Mutating a minibinder against a Paenibacillus DUF4304 protein

The surface under study was a patch of helices, strands and loops on the DUF4304 domain-containing protein from Paenibacillus. An 87-residue minibinder covered it with its second and third helices. All structures and binding outcomes here came from computation, not measurement.

Target sequence: MRTSEFRKLIKKHLAPTLNEFGFIGTDHHFVKDTKNHVINAIVIQADKNGGSCVVDLGVHLDFLPNTIKEYIPSSKLTVYDCEFRTRLVNELKWFQKNVLRNKEREIWFRYGHTEEESKTVIQEMKDMILSQGTSYFSQFN

Starting binder: MSEEQKEELKELIEEAIELMENIKEATKEEIEKLVAVYMALVDLLEEIAESEEEVDEELLEEAEKVAKMLYVKIKAVFHEIMRKEKQ

The predicted pose of the binder on its target:
Amino acid sequence: MRTSEFRKLIKKHLAPTLNEFGFIGTDHHFVKDTKNHVINAIVIQADKNGGSCVVDLGVHLDFLPNTIKEYIPSSKLTVYDCEFRTRLVNELKWFQKNVLRNKEREIWFRYGHTEEESKTVIQEMKDMILSQGTSYFSQFN
Amino acid sequence: MSEEQKEELKELIEEAIELMENIKEATKEEIEKLVAVYMALVDLLEEIAESEEEVDEELLEEAEKVAKMLYVKIKAVFHEIMRKEKQ
Repeated sequence: MRTSEFRKLIKKHLAPTLNEFGFIGTDHHFVKDTKNHVINAIVIQADKNGGSCVVDLGVHLDFLPNTIKEYIPSSKLTVYDCEFRTRLVNELKWFQKNVLRNKEREIWFRYGHTEEESKTVIQEMKDMILSQGTSYFSQFN
Repeated sequence: MSEEQKEELKELIEEAIELMENIKEATKEEIEKLVAVYMALVDLLEEIAESEEEVDEELLEEAEKVAKMLYVKIKAVFHEIMRKEKQ
């Protein structure tokens, strides 16, 4: 399945759940302004070769500029602008879970050739975002 | 891990410890300094982790501990800043 086709399934089957939790986004970029100076970001990053993706999480403190001293509004923020970044993984040292990604333990979500296979993958992504992601974002509550 | 990377890790570790020990007040200026060192340290650790070169395991482990200390300190300073703003 092509990345663009999978993103349509994300929009249909994942985005509504993320929207219910206050994230704004449709298919691969999601942002939540908590209104407490903390902005949460989710990026579903496709493999350059297609057929799989990873999920990146970010936390931005809205009174901090980026590295070139610019303020980035929440509507344009991506995980790569965030001070605190992580990737969903299977097994972690605390550091890798909360601070740095471990490339060898990254969860690559391999979407299938059919809508049914890809919906199963989206359910796995949803479950991990709601578990690991919730834990990660709550550290700034 | 190159000798240049080892030197940079040691410098960031030293800078991080100095900042954490010398912080007097929870201000936006102080948290910005902590975050700058934190991001530099994490970016370097990620670069090293993506390399297939031999690593100095002891130095890497120390750098990871310092990054964790920075992360905890930044959260503490952030929450103190937010507490003051509510008064």

Each trial mutated the best binder so far, called the parent, which stayed in place unless a variant improved on it.

1. With E64M, K68I, H79W and E85H, predicted affinity fell far below the parent's. The binder's Glu64, Lys68 and His79 had rested against target Phe95, Trp94 and Phe140, respectively, while Glu85 grazed target His37. The variant could not be placed reliably, and no single mutation could be blamed.

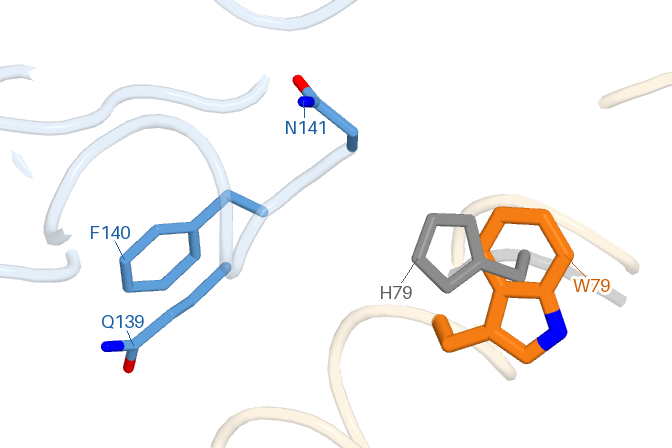
H79W beside target Gln139, Phe140 and Asn141, with the old side chain in gray, the new one in orange and target residues in blue. The close-ups each come from a single predicted structure, whose polar contacts are dashed; a bond that most other predictions lack is treated as absent in the text.

2. Given E64A, the binder was expected to bind about as well as the parent. Alanine at this helix 3 position still met target Phe95, suggesting that glutamate's length and charge added little.

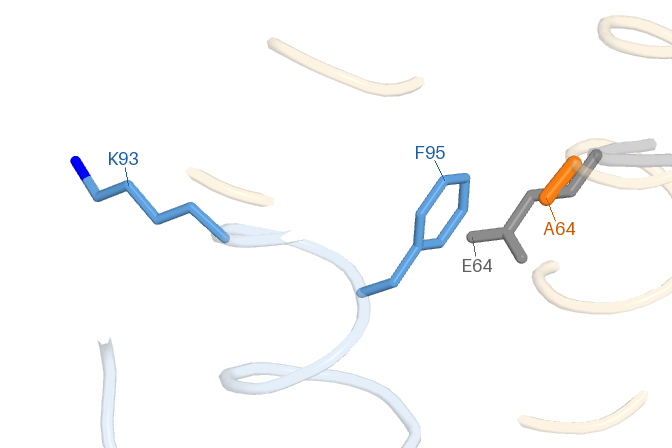
E64A with target Lys93 and Phe95.

3. K68R was predicted to leave affinity about where it was. Lysine, on helix 3, had lain against target Trp94, and arginine lay against Phe95. Both are long and positive, and trading one aromatic neighbor for another seemed an even exchange.

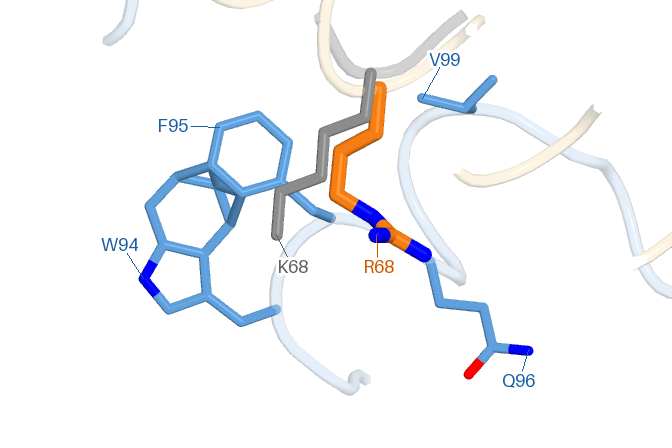
K68R with target Trp94, Phe95, Gln96 and Val99.

4. Judged against the parent, the E50Y, K68N, Y71Q and E85T variant had a looser modelled hold. Binder Tyr71 had touched target Phe84, Trp94, Asn98, Gln139 and Phe140, hydrogen bonding to Gln139; glutamine kept only Phe84. Asn68 and Thr85 found no steady partner, and position 50 went from brushing target Lys103 to brushing Arg87. The binder shifted, and its His79 left target Phe140. Losing the broad ring at 71 was a plausible cause, though it was not isolated.

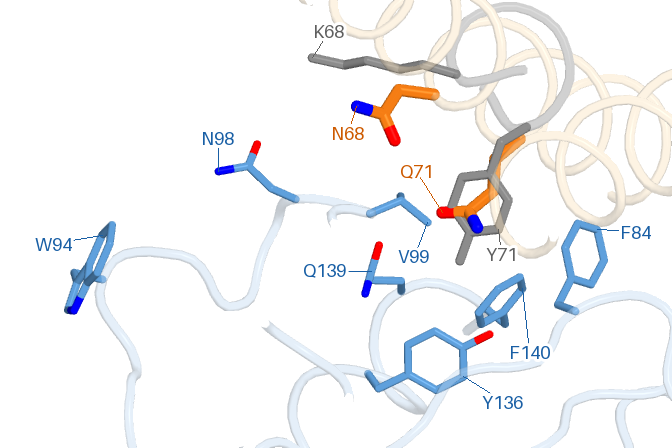
Y71Q and K68N with target Phe84, Trp94, Asn98, Val99, Tyr136, Gln139 and Phe140.

5. Computed affinity after Y38V stood far below the parent's. Valine, on helix 2, still reached target Phe84 as tyrosine had, but the binder moved. Its Val42 met target Phe84 and Arg85 and its Glu50 formed a salt bridge with Arg87, while its Lys28, Ile31 and Glu32 came away from target Phe63 and Leu64. Tyrosine's bulk may have set how the helix sat.

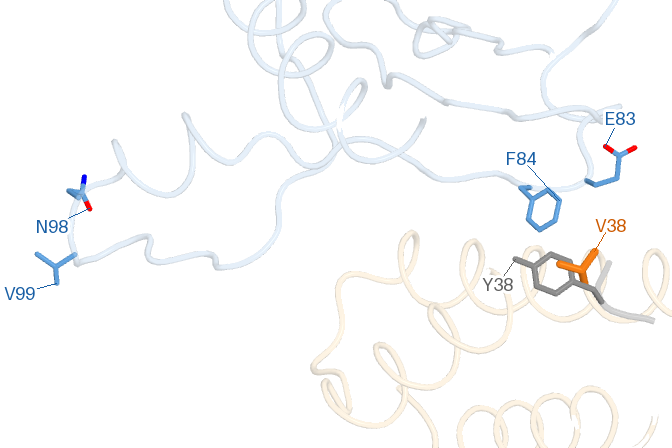
Y38V with target Glu83, Phe84, Asn98 and Val99.

6. Given E64D, K68S, F78G and M82R, the binder was expected to bind far worse. Its Phe78 had nestled among target Val38, Leu61, Phe63 and Phe140, whereas glycine only skimmed Leu61 and Phe63. Ser68 lost target Trp94, and the binder shifted. New hydrogen bonds, including binder Asp64 to target Asn98 and binder Arg82 to the target's Phe140 backbone, did not compensate. The emptied hydrophobic site was the likeliest culprit.

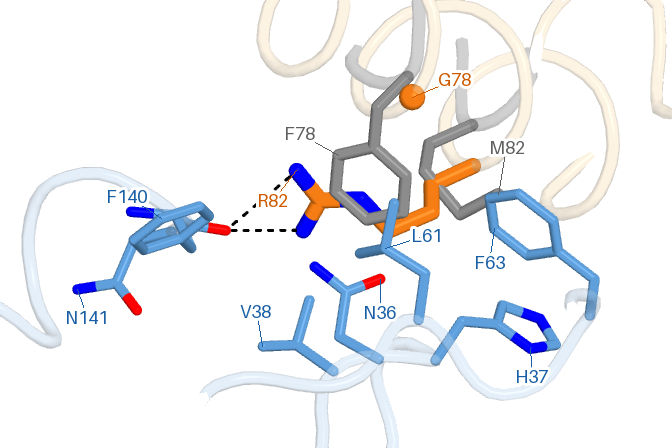
M82R and F78G with target Asn36, His37, Val38, Leu61, Phe63, Phe140 and Asn141.

7. E46Q was predicted to leave affinity essentially unchanged. Glutamate, on helix 2, had only skirted target Arg85 and Arg101, and glutamine made no lasting contact. The charge was apparently too loosely engaged to be missed.

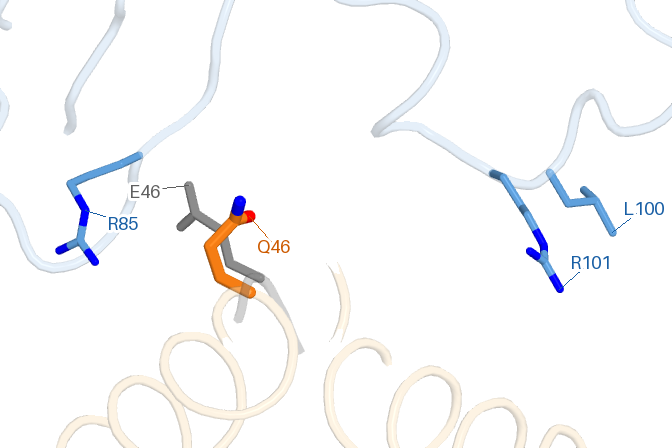
E46Q with target Arg85, Leu100 and Arg101.

8. The K68F variant's modelled hold was neither firmer nor looser than the parent's. Phenylalanine settled against target Gln96 in place of lysine's contact with Trp94, so the ring gained no aromatic partner.

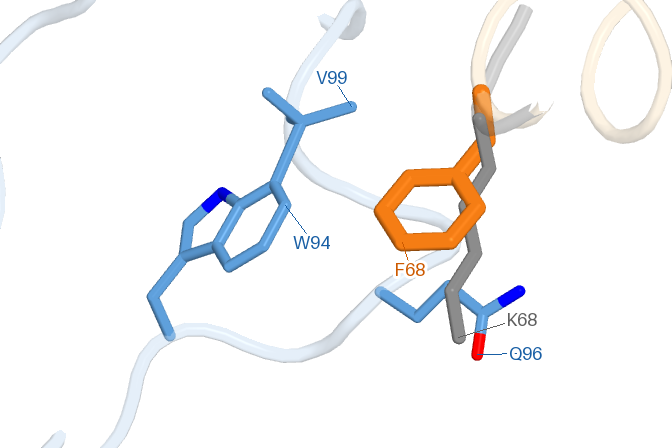
K68F with target Trp94, Gln96 and Val99.

9. Predicted affinity after Y38H, E64I, I74M and K75R stood far below the parent's. Binder Tyr38 and Ile74 had both met target Phe84, Glu64 had met Phe95, and Lys75 had met Gln139 and Phe140. No dependable placement emerged. Altering two partners of Phe84 at once may have been costly, but the effects could not be separated.

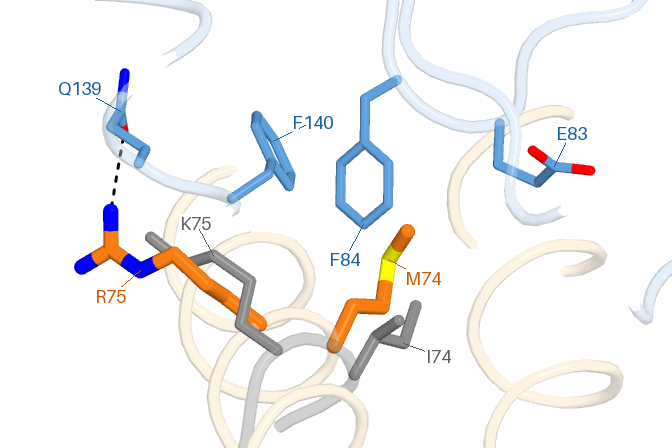
K75R and I74M with target Glu83, Phe84, Gln139 and Phe140.

10. Given K68E, the binder was expected to bind much as before. Glutamate lay against target Phe95 instead of Trp94. With positive, aromatic and negative side chains all tolerated, position 68 looked like an undemanding edge of the interface.

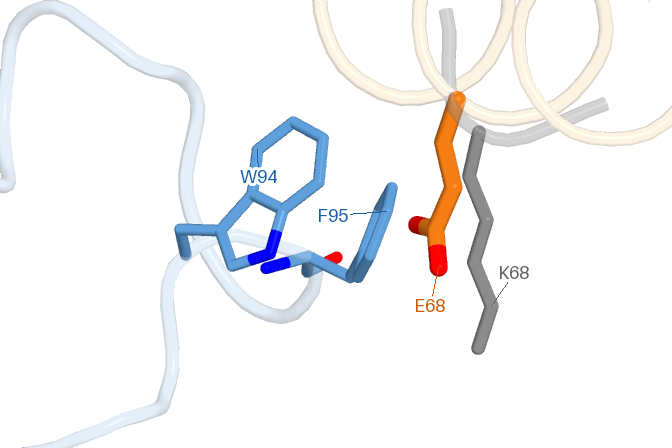
K68E with target Trp94 and Phe95.

11. F78E was predicted to lower affinity sharply. The ring's contacts with target Val38, Leu61, Phe63 and Phe140 gave way to no trustworthy binding arrangement. A carboxylate among these nonpolar groups would shed water without finding a partner, which probably explained the loss and fitted the result with glycine in trial 6.

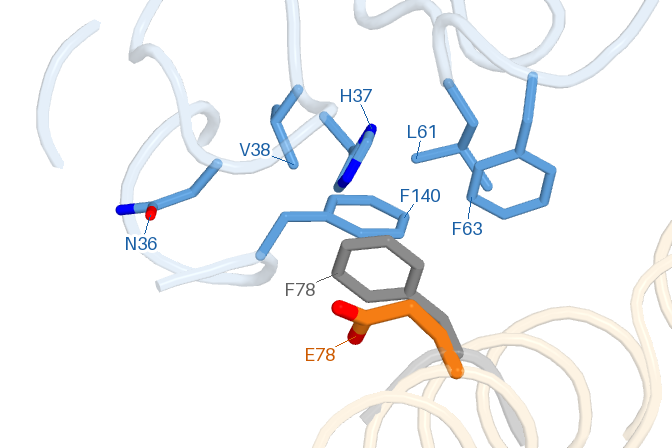
F78E, laid onto the parent's pose, with target Asn36, His37, Val38, Leu61, Phe63 and Phe140.

12. Against the parent, the Y38E variant had a much looser computed hold. Glutamate hardly reached target Phe84, where tyrosine had made full contact. Since nonpolar valine had also fared badly, the position seemed to need a large ring rather than merely an uncharged side chain.

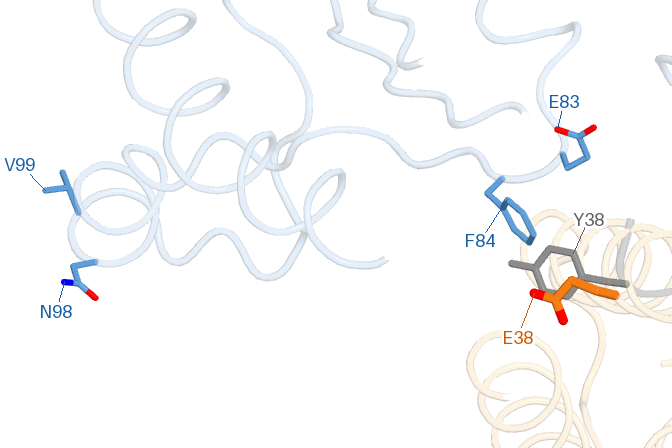
Y38E with target Glu83, Phe84, Asn98 and Val99.

13. Predicted affinity after K75I stood above the parent's. Lysine, on helix 3, had touched target Gln139 and Phe140, while isoleucine touched only Phe140. A compact hydrocarbon probably suited that aromatic face better than a flexible, charged chain did. This variant became the parent.

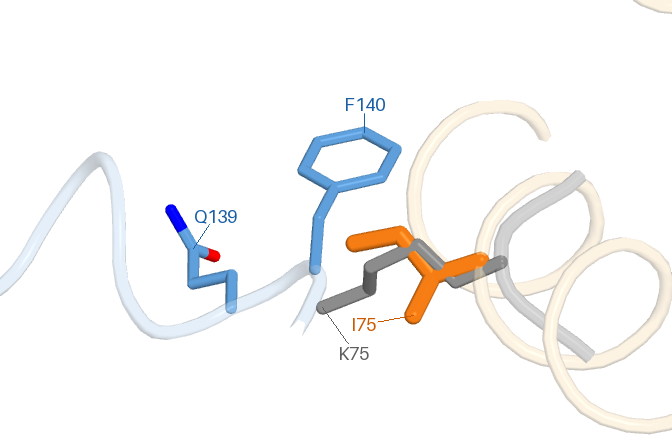
K75I with target Gln139 and Phe140.

14. Given I31V, E32A, E46Q and A49M, all on helix 2, the binder was expected to bind better. Val31 kept the contact with target Phe63, and Ala32 drew back from Leu64. Gln46 met target Val99 instead of grazing Arg85, and Met49 brushed Lys103 where alanine had had no steady partner. Binder Leu45 and Glu64 gained target Phe95 and Lys68 regained Trp94, though Phe78 lost Phe140. Closer seating around Trp94 and Phe95 may have helped, but no one mutation could be credited. All four were carried forward.

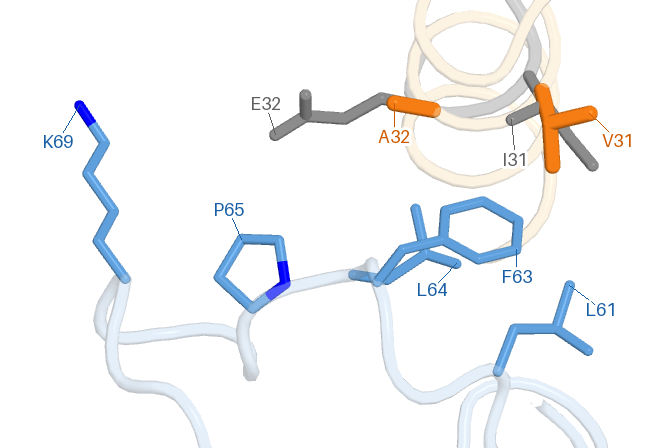
I31V and E32A with target Leu61, Phe63, Leu64, Pro65 and Lys69.

15. V31I, E50W, I74W and F78Y together were predicted to reduce affinity greatly. In the parent, Val31 met target Phe63, Glu50 met Lys103, Ile74 met Phe84, and Phe78 met His37, Val38, Leu61 and Phe63. The variant had no credible docked position. Tryptophan at 74 may have crowded the interface, or a hydroxyl at 78 may have suited its nonpolar surroundings poorly, but neither was tested alone.

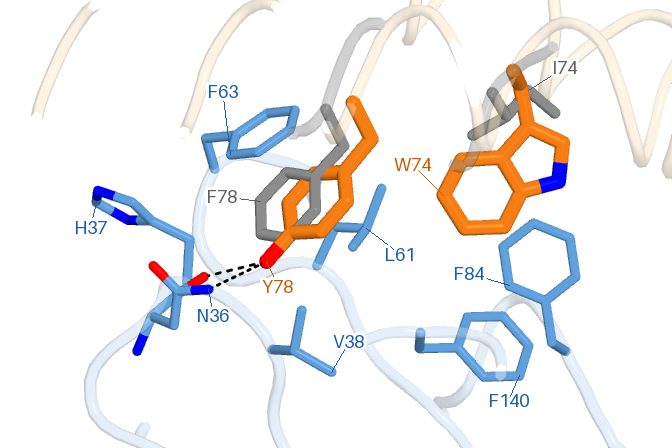
F78Y and I74W with target Asn36, His37, Val38, Leu61, Phe63, Phe84 and Phe140.

16. The Q46E variant's modelled hold was about as firm as the parent's. Glutamate touched target Val99 just as glutamine had, and binder Tyr38 and Ala67 picked up Trp94. As in trial 7, charge here seemed unimportant, making E46Q an unlikely source of the gain in trial 14. The parent kept Gln46.

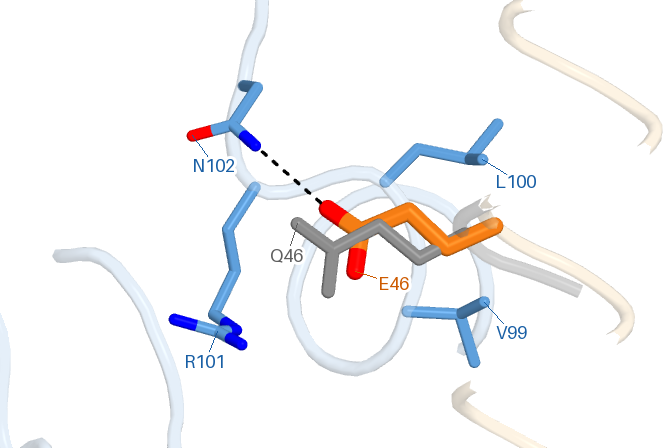
Q46E with target Val99, Leu100, Arg101 and Asn102.

17. Predicted affinity after Y71F stood above the parent's. Removing the hydroxyl cost the hydrogen bond to target Gln139. The ring kept target Phe84, Gln139 and Phe140 and exchanged Trp94 for Tyr136. Binder Leu45 reached Trp94, while Gln46 and Glu50 hydrogen bonded to the target backbone at Leu100 and Asn102, respectively. A wholly nonpolar ring may have fitted this aromatic cluster better and let helix 2 settle. This variant became the parent.

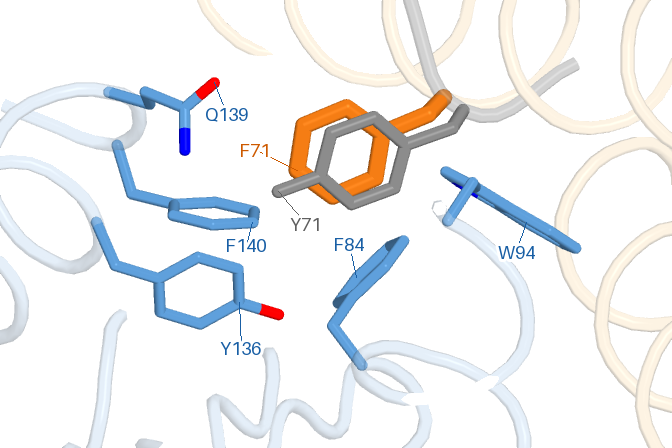
Y71F with target Phe84, Trp94, Tyr136, Gln139 and Phe140.

18. Given K28R, the binder was expected to bind no differently. Arginine, on helix 2, leaned on target Phe63 as lysine had, and either long chain presumably served. The parent kept Lys28.

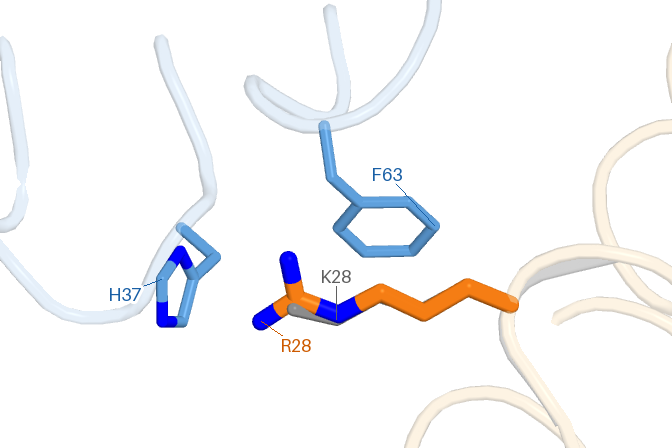
K28R with target His37 and Phe63.

The best design overall came from trial 17 and carried I31V, E32A, E46Q, A49M, Y71F and K75I. It was predicted to bind far better than the starting binder, with a confidently modelled interface.

Final binder: MSEEQKEELKELIEEAIELMENIKEATKEEVAKLVAVYMALVDLLQEIMESEEEVDEELLEEAEKVAKMLFVKIIAVFHEIMRKEKQ

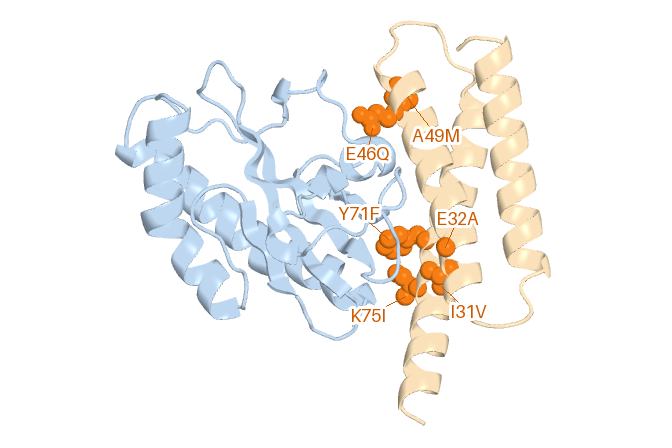
The final complex, with the target in pale blue, the binder in pale orange and side chains that differ from the start as orange spheres.

The predictions favored a binder that met this target's hydrophobic surface with rings and hydrocarbon. Binder Phe78 belonged among target His37, Val38, Leu61 and Phe63, and Tyr38 against target Phe84, with Ile74 alongside. Position 71 did best as phenylalanine among target Phe84, Tyr136, Gln139 and Phe140, and position 75 as isoleucine beside Phe140.

Around this core, the favored design set Val31 against target Phe63 and Leu45 against Trp94 and Phe95. Binder Asp43 formed a salt bridge with target Arg85, and Gln46, Met49 and Glu50 ran along the target loop from Val99 to Lys103, although their separate contributions were not established. Positions 28, 46, 64 and 68 tolerated every single substitution tried. The predictions argued against a negative charge at 38 or 78 and a small side chain at 38. Less certainly, since other mutations came with them, they also disfavored removing the ring at 71 or 78 and adding bulk at 74.